The target is the polyketide cyclase / dehydrase and lipid transport protein from Cryptosporangium.

Target sequence: MPVLCATTLIHAPADVVFDLARDVREHTASLVHTAERVVPPGRVSGLLEEGDLVCFRARHFGLPLALDARVLRVDAPRSFTDEQVRGPFRSLRHDHVFVATGAGTLMTDRIVWESPLGVVGRLADEVAVRRQLLSILTARNTHLKRRAEVRASAP

Starting binder sequence: MRLLSEQLSEDGGRTWKLFDDGTLVVEYPSDPFRPYLRRRFASLDAAAEALRGTLDPEEIELVREVYKAVKENPEFNELFRPD

Folding the sequences together gives this model.
């Protein structure tokens, strides 16, 4: 199963970063090119808690995409985990891990997924999917870093 | 060799991968005529100095903090073990 790990250094306390990362409204603010939104019956605002459902809707390359995820575990302020319960993958799990350091917080996104495509197309699809996931993560994490660092520097 | 971090630059013009053996791979996916960079560094200090001009200062700071955390934080180090 393919794995992607992306780590972001954020100059803010781990509890600040953790709460921003699980704030549903921060997700929708980060991905302007995909028109990402959240819809019922999933949670549409507030801080994600264990057992919560989030229903993402977006457009990629003109195609509508839908992904419903459930929060499996929350271990504040160190980590939370969600997984796809409905969407384009056979399976997808996303671990969010937050490690406090002297410089701030290392926020690591670990995504493990399985594509519905057969073995023949696996390498090509894996590269394209990886690049798309990395693009989404980069946009989200750049937004979260800006938000967290502004909050931490406010008088 | 474990992949520690995979990044896309803010402008979207550069991707880079950092491995626990000191290997750094930098690619330019939007410019097929620009050569990629593949380097292996003996230490984090040598990497940070040599990467000046290739990565921006925030990216270099990230490289330093990730390698430090892998050595000093067992929970962080465990994130990168194979499934």
């Amino acid at each position: 199963m393919p794995v992607l790990c992306a780590t972001t250094l954020i100059h803010a306390p781990a509890d600040v970063v953790f709460d921003l990362a699980r704030d549903v409204r921060e997700h929708t603010a980060s991905l302007v090119h995909t028109a990402e939104r959240v819809v019922p019956p999933g949670r549409v605002s507030g801080l994600l808690e264990e057992g919560d459902l989030v229903c993402f809707r977006a457009r990629h390359f003109g195609l509508p995409l839908a992904l419903d995820a459930r929060v499996l575990r929350v271990d504040a302020p160190r980590s939370f985990t969600d997984e796809q319960v409905r969407g384009p993958f056979r399976s997808l799990r996303h671990d969010h891990v937050f490690v406090a350091t002297g410089a701030g917080t290392l926020m690591t996104d670990r995504i493990v997924w399985e594509s519905p495509l057969g073995v023949v197309g696996r390498l090509a699809d894996e590269v394209a999917v990886r690049r798309q996931l990395l693009s989404i993560l980069t946009a989200r994490n750049t937004h979260l870093k800006r938000r967290a660092e502004v909050r931490a520097s406010a008088p | 060799m474990r992949l520690l971090s995979e990044q896309l630059s803010e402008d979207g013009g550069r991707t880079w991968k950092l491995f626990d053996d000191g290997t750094l791979v930098v690619e330019y996916p939007s410019d097929p005529f620009r050569p990629y960079l593949r380097r292996r560094f003996a230490s984090l200090d040598a990497a940070a100095e040599a990467l000046r001009g290739t990565l921006d200062p925030e990216e270099i700071e990230l490289v330093r903090e990730v390698y430090k955390a892998v050595k000093e934080n067992p929970e962080f180090n465990e994130l990168f073990r194979p499934d």

All structures and effects on binding described here are computed, and none has been tested by experiment.

## Round 1: Positions 4 and 7

The starting binder, the first reference, takes histidine in place of Leu4 and leucine in place of Gln7. Predicted affinity is much lower. In the reference's first strand, Leu4 grazes the target and Gln7 hydrogen-bonds to the backbone of target Thr7. A leucine side chain cannot make that bond, but the variant has no reliable pose to confirm a cause.

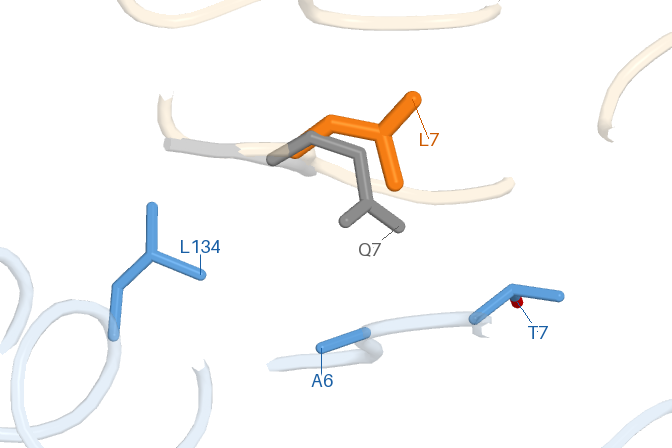
Leucine in place of Gln7 near target Ala6, Thr7 and Leu134, with the old side chain gray, the new one orange and target residues blue. Here and below, any dashes link polar atoms that lie close in one sampled model; the text goes by what most predictions agree on, which may be fewer bonds.

## Round 2: Positions 6 and 81

Isoleucine in place of Glu6, with serine in place of Arg81, is strongly disfavored by the calculation. Glu6 pairs backbones with target Cys5, packs against target Leu134 and forms a salt bridge with target Arg130, while Arg81 only brushes the target. The lost charge is a plausible cause, although the variant's placement is uncertain.

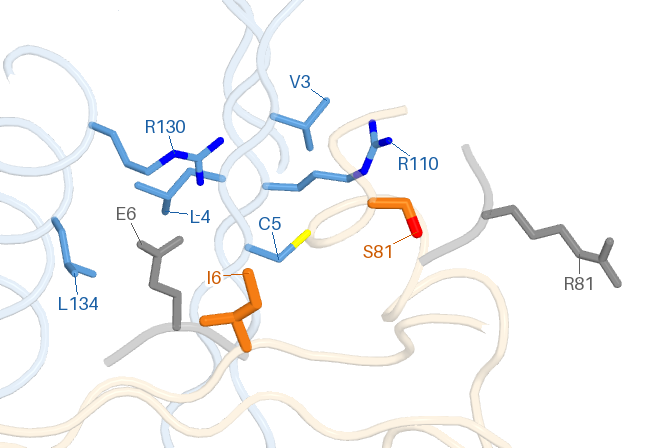
Isoleucine in place of Glu6 and serine in place of Arg81, overlaid on the earlier pose near target Cys5, Arg110 and Arg130.

## Round 3: Positions 8, 10, 65 and 69

Phenylalanine in place of Leu8, glutamine in place of Glu10, arginine in place of Glu65 and isoleucine in place of Ala69 rank far lower. The edits enlarge side chains facing target Leu134, Leu9 and Leu106 and remove the charge paired with target Arg146. Without a dependable pose, crowding and charge effects cannot be separated.

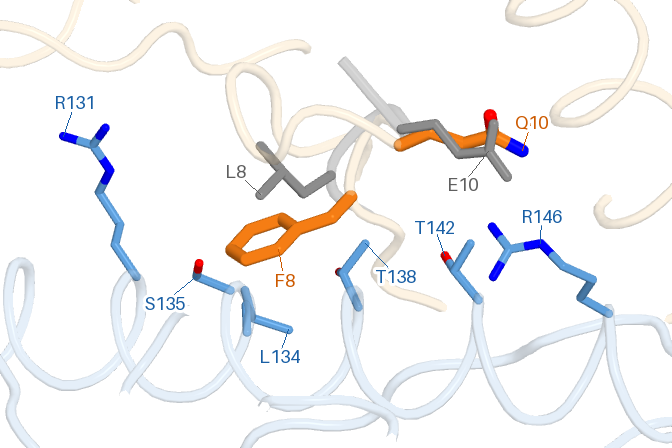
Phenylalanine in place of Leu8 and glutamine in place of Glu10, with target Leu134, Ser135, Thr142 and Arg146.

## Round 4: Positions 10, 61 and 80

Aspartate in place of Glu10, isoleucine in place of Glu61 and tyrosine in place of Phe80 are predicted to be highly deleterious. The shorter Asp10 loses target Thr142 and Arg146. Ile61 gives up a hydrogen bond to target His11 and most packing against target Leu9. These losses apparently outweigh Tyr80's added contact with target Thr108.

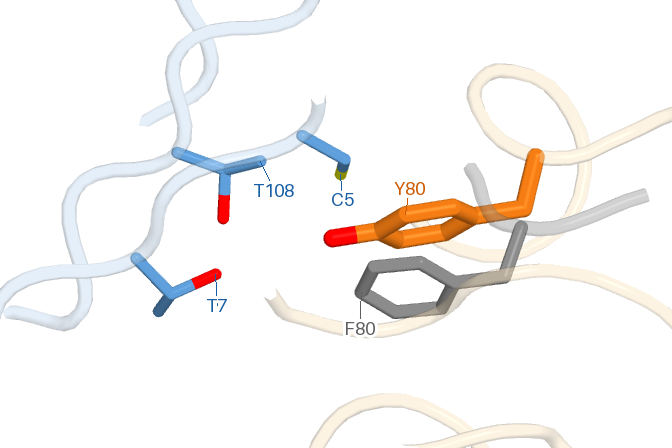
Tyrosine in place of Phe80, with target Cys5, Thr7 and Thr108.

## Round 5: Positions 10, 62 and 83

With aspartate in place of Glu10, isoleucine in place of Leu62 and valine in place of Asp83, the design ranks lower. Asp10 again falls short of the target. In the second helix, Leu62 covers target Thr7, Thr8 and Leu9, whereas the β-branched Ile62 keeps only Thr7. Val83 forfeits a salt bridge to target Arg110.

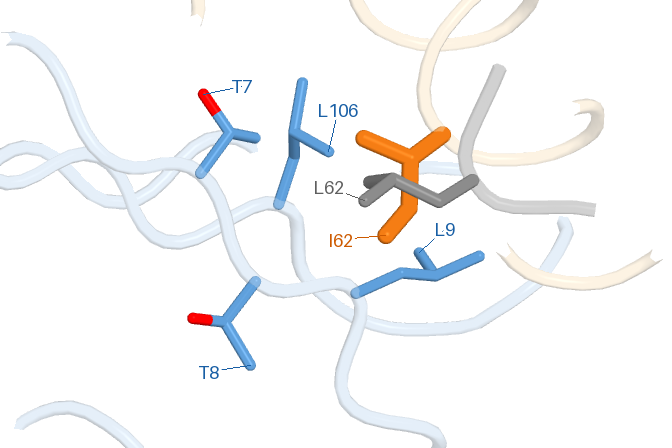
Isoleucine in place of Leu62, with target Thr7, Thr8 and Leu9.

## Round 6: Positions 6, 7 and 58

The calculation disfavors lysine in place of Glu6, lysine in place of Gln7 and aspartate in place of Glu58. Lys6 loses the salt bridge to target Arg130 and the backbone pairing with target Cys5, and Lys7 lets go of target Thr7. This loosened strand probably matters more than position 58's lost, faint contact with target Lys145.

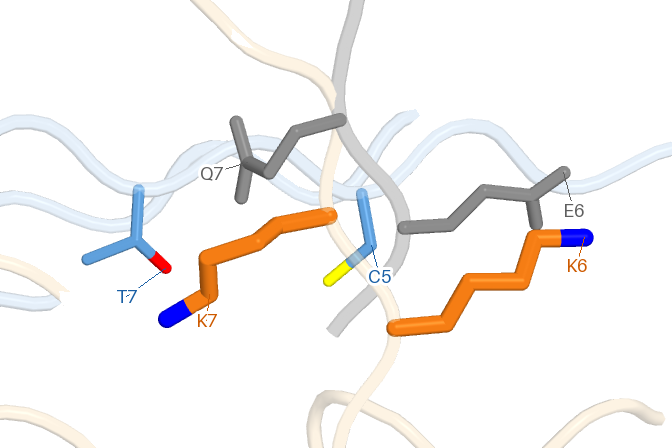
Lysines in place of Glu6 and Gln7 near target Cys5 and Thr7, with the old binder overlaid on the new pose.

## Round 7: Positions 61 and 76

Valine in place of Glu61 and threonine in place of Phe76 lower predicted affinity sharply. Val61 cannot hydrogen-bond to target His11. In the third helix, Phe76 spreads across target Thr7, Val99 and Leu106, but the small Thr76 scarcely reaches Val99, suggesting that this patch needs a large side chain.

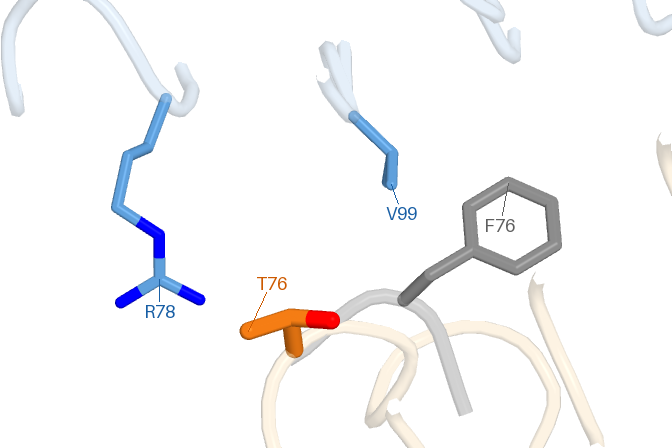
Threonine in place of Phe76 near target Arg78 and Val99, with the old binder overlaid on the new pose.

## Round 8: Positions 7 and 29

Asparagine in place of Gln7, with leucine in place of Pro29, is predicted to be beneficial and gives a new reference. The shorter amide preserves the hydrogen bond to target Thr7's backbone, and Leu29 lightly touches target Arg131. Binder Glu27 gains a salt bridge to that arginine as binder Glu10 loses its own to target Arg146. The benefit may be indirect.

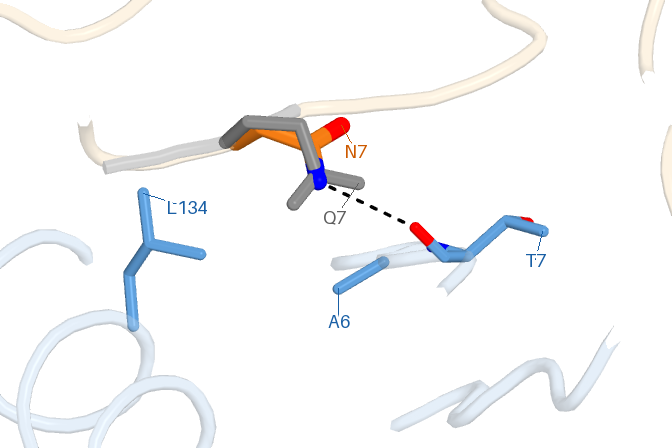
Asparagine in place of Gln7, with target Ala6, Thr7 and Leu134.

## Round 9: Positions 6 and 75

Predicted affinity falls with arginine in place of Glu6 and aspartate in place of Glu75. Arg6 sets a positive charge beside target Arg130, presumably turning attraction into repulsion, and loses the backbone pairing with target Cys5. The shorter Asp75 no longer bridges to target Arg78.

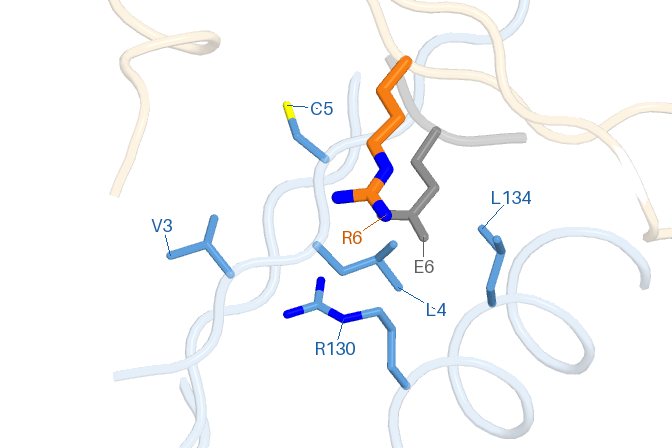
Arginine in place of Glu6, with target Cys5, Arg130 and Leu134.

## Round 10: Positions 4 and 62

Alanine in place of Leu4 and phenylalanine in place of Leu62 rank much lower. Ala4 gives up marginal contacts, and Phe62 keeps target Thr7 and Thr8 but loses Leu9. Binder Glu6 also sheds packing against target Leu4 and Arg130, so the first strand may be less well seated.

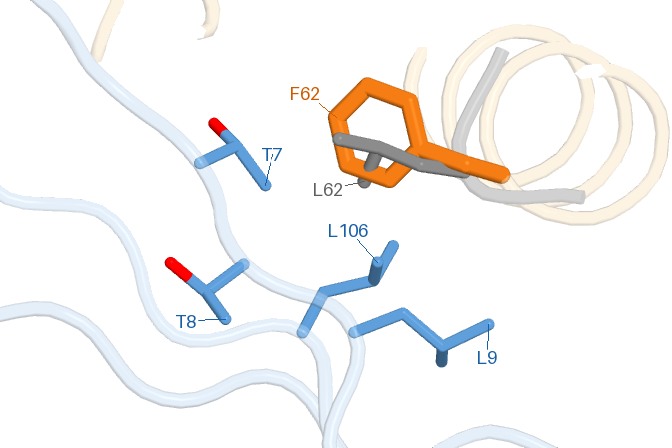
Phenylalanine in place of Leu62, with target Thr7, Thr8 and Leu9.

## Round 11: Positions 61 and 62

Arginine in place of Glu61, with phenylalanine in place of Leu62, is disfavored by the calculation. Arg61 loses target Leu9 and His11, and Phe62 rests on target Thr8 alone. The second helix appears to lose much of its hold on this target strand.

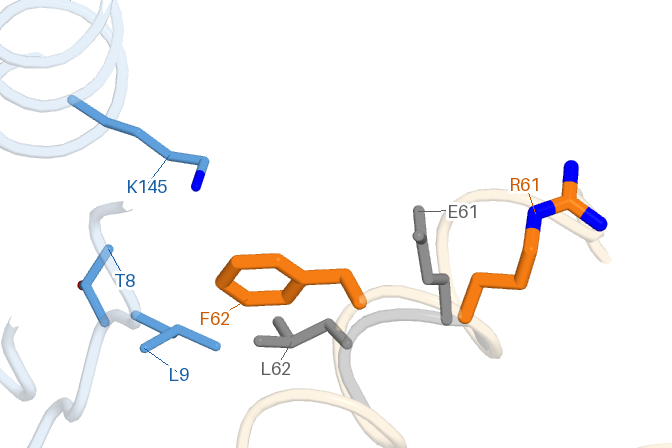
Arginine in place of Glu61 and phenylalanine in place of Leu62 near target Thr8, Leu9 and Lys145, with the old binder overlaid on the new pose.

## Round 12: Positions 62, 76 and 83

Asparagine in place of Leu62, tyrosine in place of Phe76 and alanine in place of Asp83 raise predicted affinity, and all enter the reference. Asn62 hydrogen-bonds to both backbone and side chain of target Thr7. Tyr76 keeps the ring's packing against target Val99 and Leu106 while its hydroxyl bonds to target Thr108. Ala83 trades the salt bridge to target Arg110 for packing against target Val3 and Val112. Polar partners seem to suit these threonines, though no edit is tested alone.

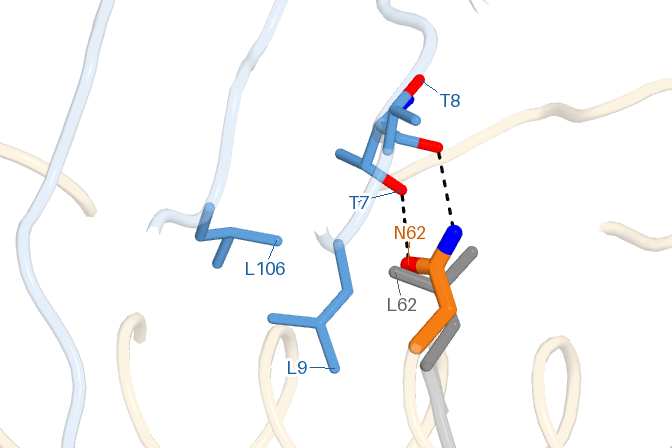
Asparagine in place of Leu62, with target Thr7, Thr8 and Leu9.

## Round 13: Positions 8 and 58

Phenylalanine in place of Leu8 and aspartate in place of Glu58 are together predicted to be neutral, so the reference stands. Phe8 adds target Thr138 to the existing packing against Leu134 and Ser135, while Asp58 loses a salt bridge to target Lys145. The effects may cancel, or both may be small.

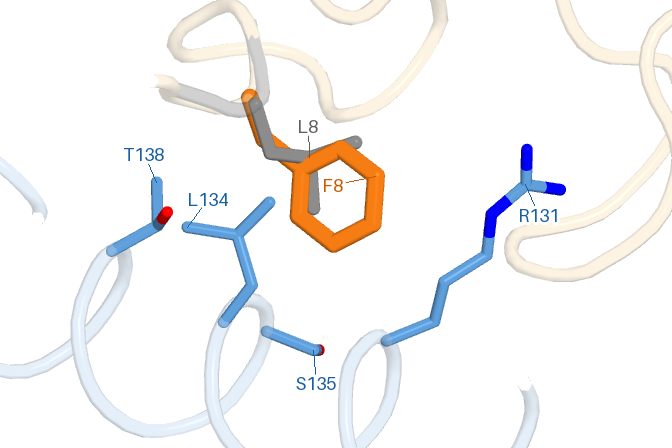
Phenylalanine in place of Leu8, with target Leu134, Ser135 and Thr138.

## Round 14: Positions 63 and 65

The calculation favors alanine in place of Val63 and alanine in place of Glu65, and both are carried forward. Position 63 has no lasting target contact either way. Ala65 keeps target Leu9 and adds Leu106. A small, helix-friendly side chain plausibly suits these leucines better than a carboxylate does.

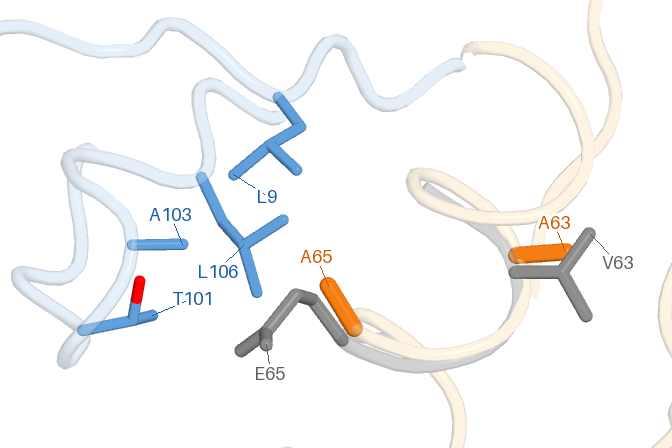
Alanines in place of Val63 and Glu65, with target Leu9, Ala103 and Leu106.

## Round 15: Positions 3, 15, 28 and 58

Glutamine in place of Leu3, valine in place of Thr15, phenylalanine in place of Tyr28 and aspartate in place of Glu58 rank higher and become the reference. Positions 3 and 28 stay off the interface, Val15 just reaches target Arg131 and Leu134, and Asp58 again loses the bridge to target Lys145. Binder Val66 gains packing against target Leu106, but the contacts explain little of the improvement.

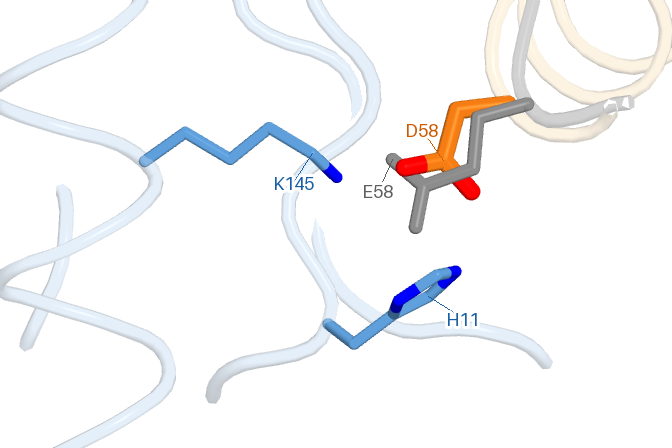
Aspartate in place of Glu58, with target His11 and Lys145.

## Round 16: Positions 6 and 79

Arginine in place of Glu6, with glutamine in place of Leu79, is predicted to be severely deleterious. The edits reverse the charge facing target Arg130 and make polar a side chain that packs against target Val97, Thr108 and Arg110. Either could contribute, as no trustworthy pose emerges.

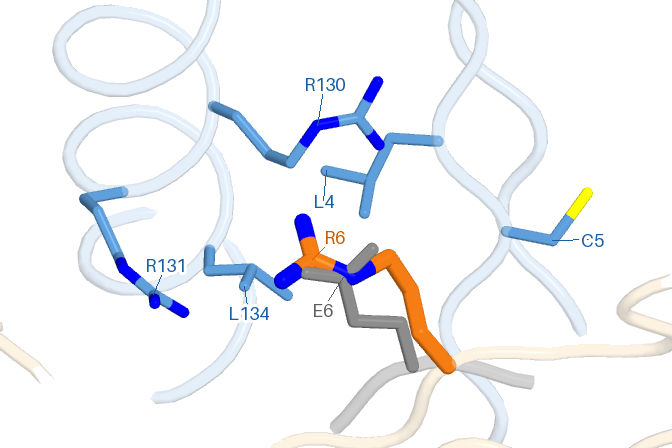
Arginine in place of Glu6, overlaid on the earlier pose near target Cys5, Arg130 and Leu134.

## Round 17: Positions 58, 62, 65 and 73

Alanine in place of Asp58, phenylalanine in place of Asn62, isoleucine in place of Ala65 and aspartate in place of Asn73 give lower predicted affinity. Phe62 packs along target Thr7 to Leu9 but sacrifices the hydrogen bonds. Ile65 loses target Leu9, and binder Glu61 loses both that residue and target His11, hinting that bulk displaces the helix. Positions 58 and 73 have only faint contacts at stake.

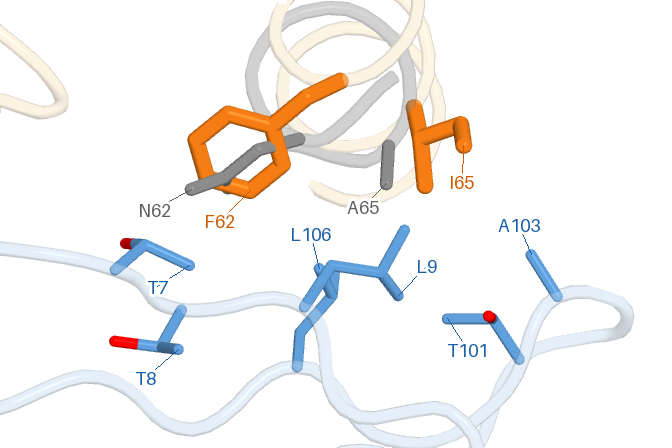
Phenylalanine in place of Asn62 and isoleucine in place of Ala65, with target Thr7, Leu9 and Leu106.

## Round 18: Positions 8, 62, 73 and 81

Phenylalanine in place of Leu8, tryptophan in place of Asn62, tyrosine in place of Asn73 and glutamine in place of Arg81 rank lower. Phe8 adds packing against target Arg131 and Tyr73 against target Val99. Gln81 removes a like charge near target Arg110 but also stops packing against it. Trp62 makes only glancing contact, and its lost hydrogen bonds to target Thr7 probably help outweigh the gains.

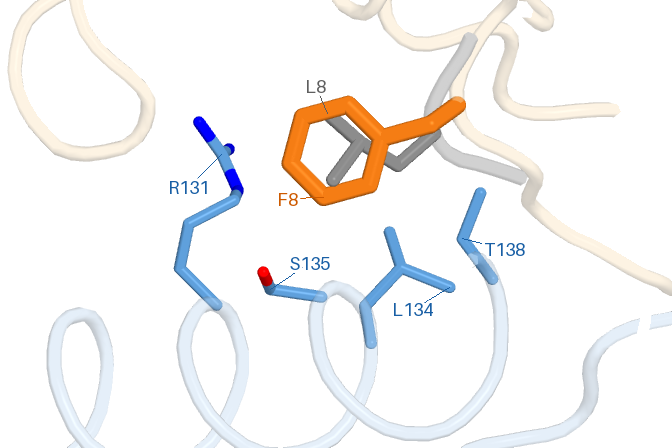
Phenylalanine in place of Leu8, with target Arg131, Leu134, Ser135 and Thr138.

## What the predictions favor

The best design comes from round 15 and combines the edits of rounds 8, 12, 14 and 15. It ranks far above the start, with a confidently modeled interface.

Final binder sequence: MRQLSENLSEDGGRVWKLFDDGTLVVEFLSDPFRPYLRRRFASLDAAAEALRGTLDPDEIENARAVYKAVKENPEYNELFRPA

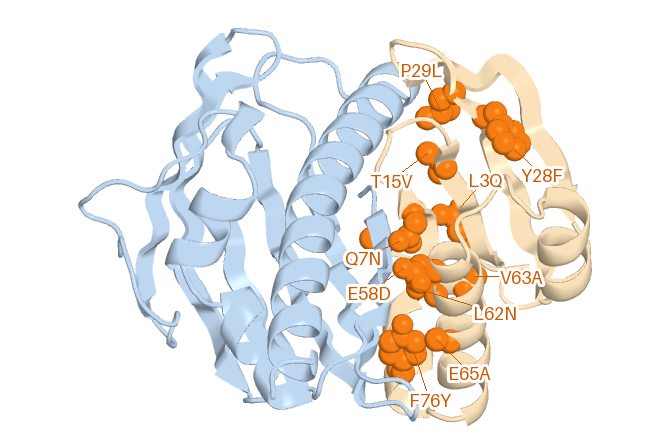
The final complex, with the target pale blue, the binder pale orange and side chains that differ from the start as orange spheres.

Because the edits come in groups, individual preferences are inferences. The predictions favor a binder that surrounds the target's strand from Cys5 to Leu9. Binder Glu6 pairs backbones with that strand and offers a negative charge to target Arg130, while the short amides of binder Asn7 and Asn62 hydrogen-bond to target Thr7. Binder Glu61 reaches target His11, and binder Glu27 pairs with target Arg131.

Nonpolar packing completes the modeled interface. Binder Leu8 lies against target Leu134, where phenylalanine appears tolerated but brings no clear gain. Small Ala65 and Val66 of the binder meet target Leu106. The binder's Tyr76, Leu79 and Phe80 cover the sheet around target Val97, Val99 and Thr108, with the tyrosine adding a hydrogen bond.

The calculations argue against replacing binder Glu6 or Glu61, especially putting a positive charge beside target Arg130. They also disfavor designs with aspartate at binder position 10, an aromatic or β-branched residue at 62, a bulky one at 65, a small one at 76 or a polar one at 79.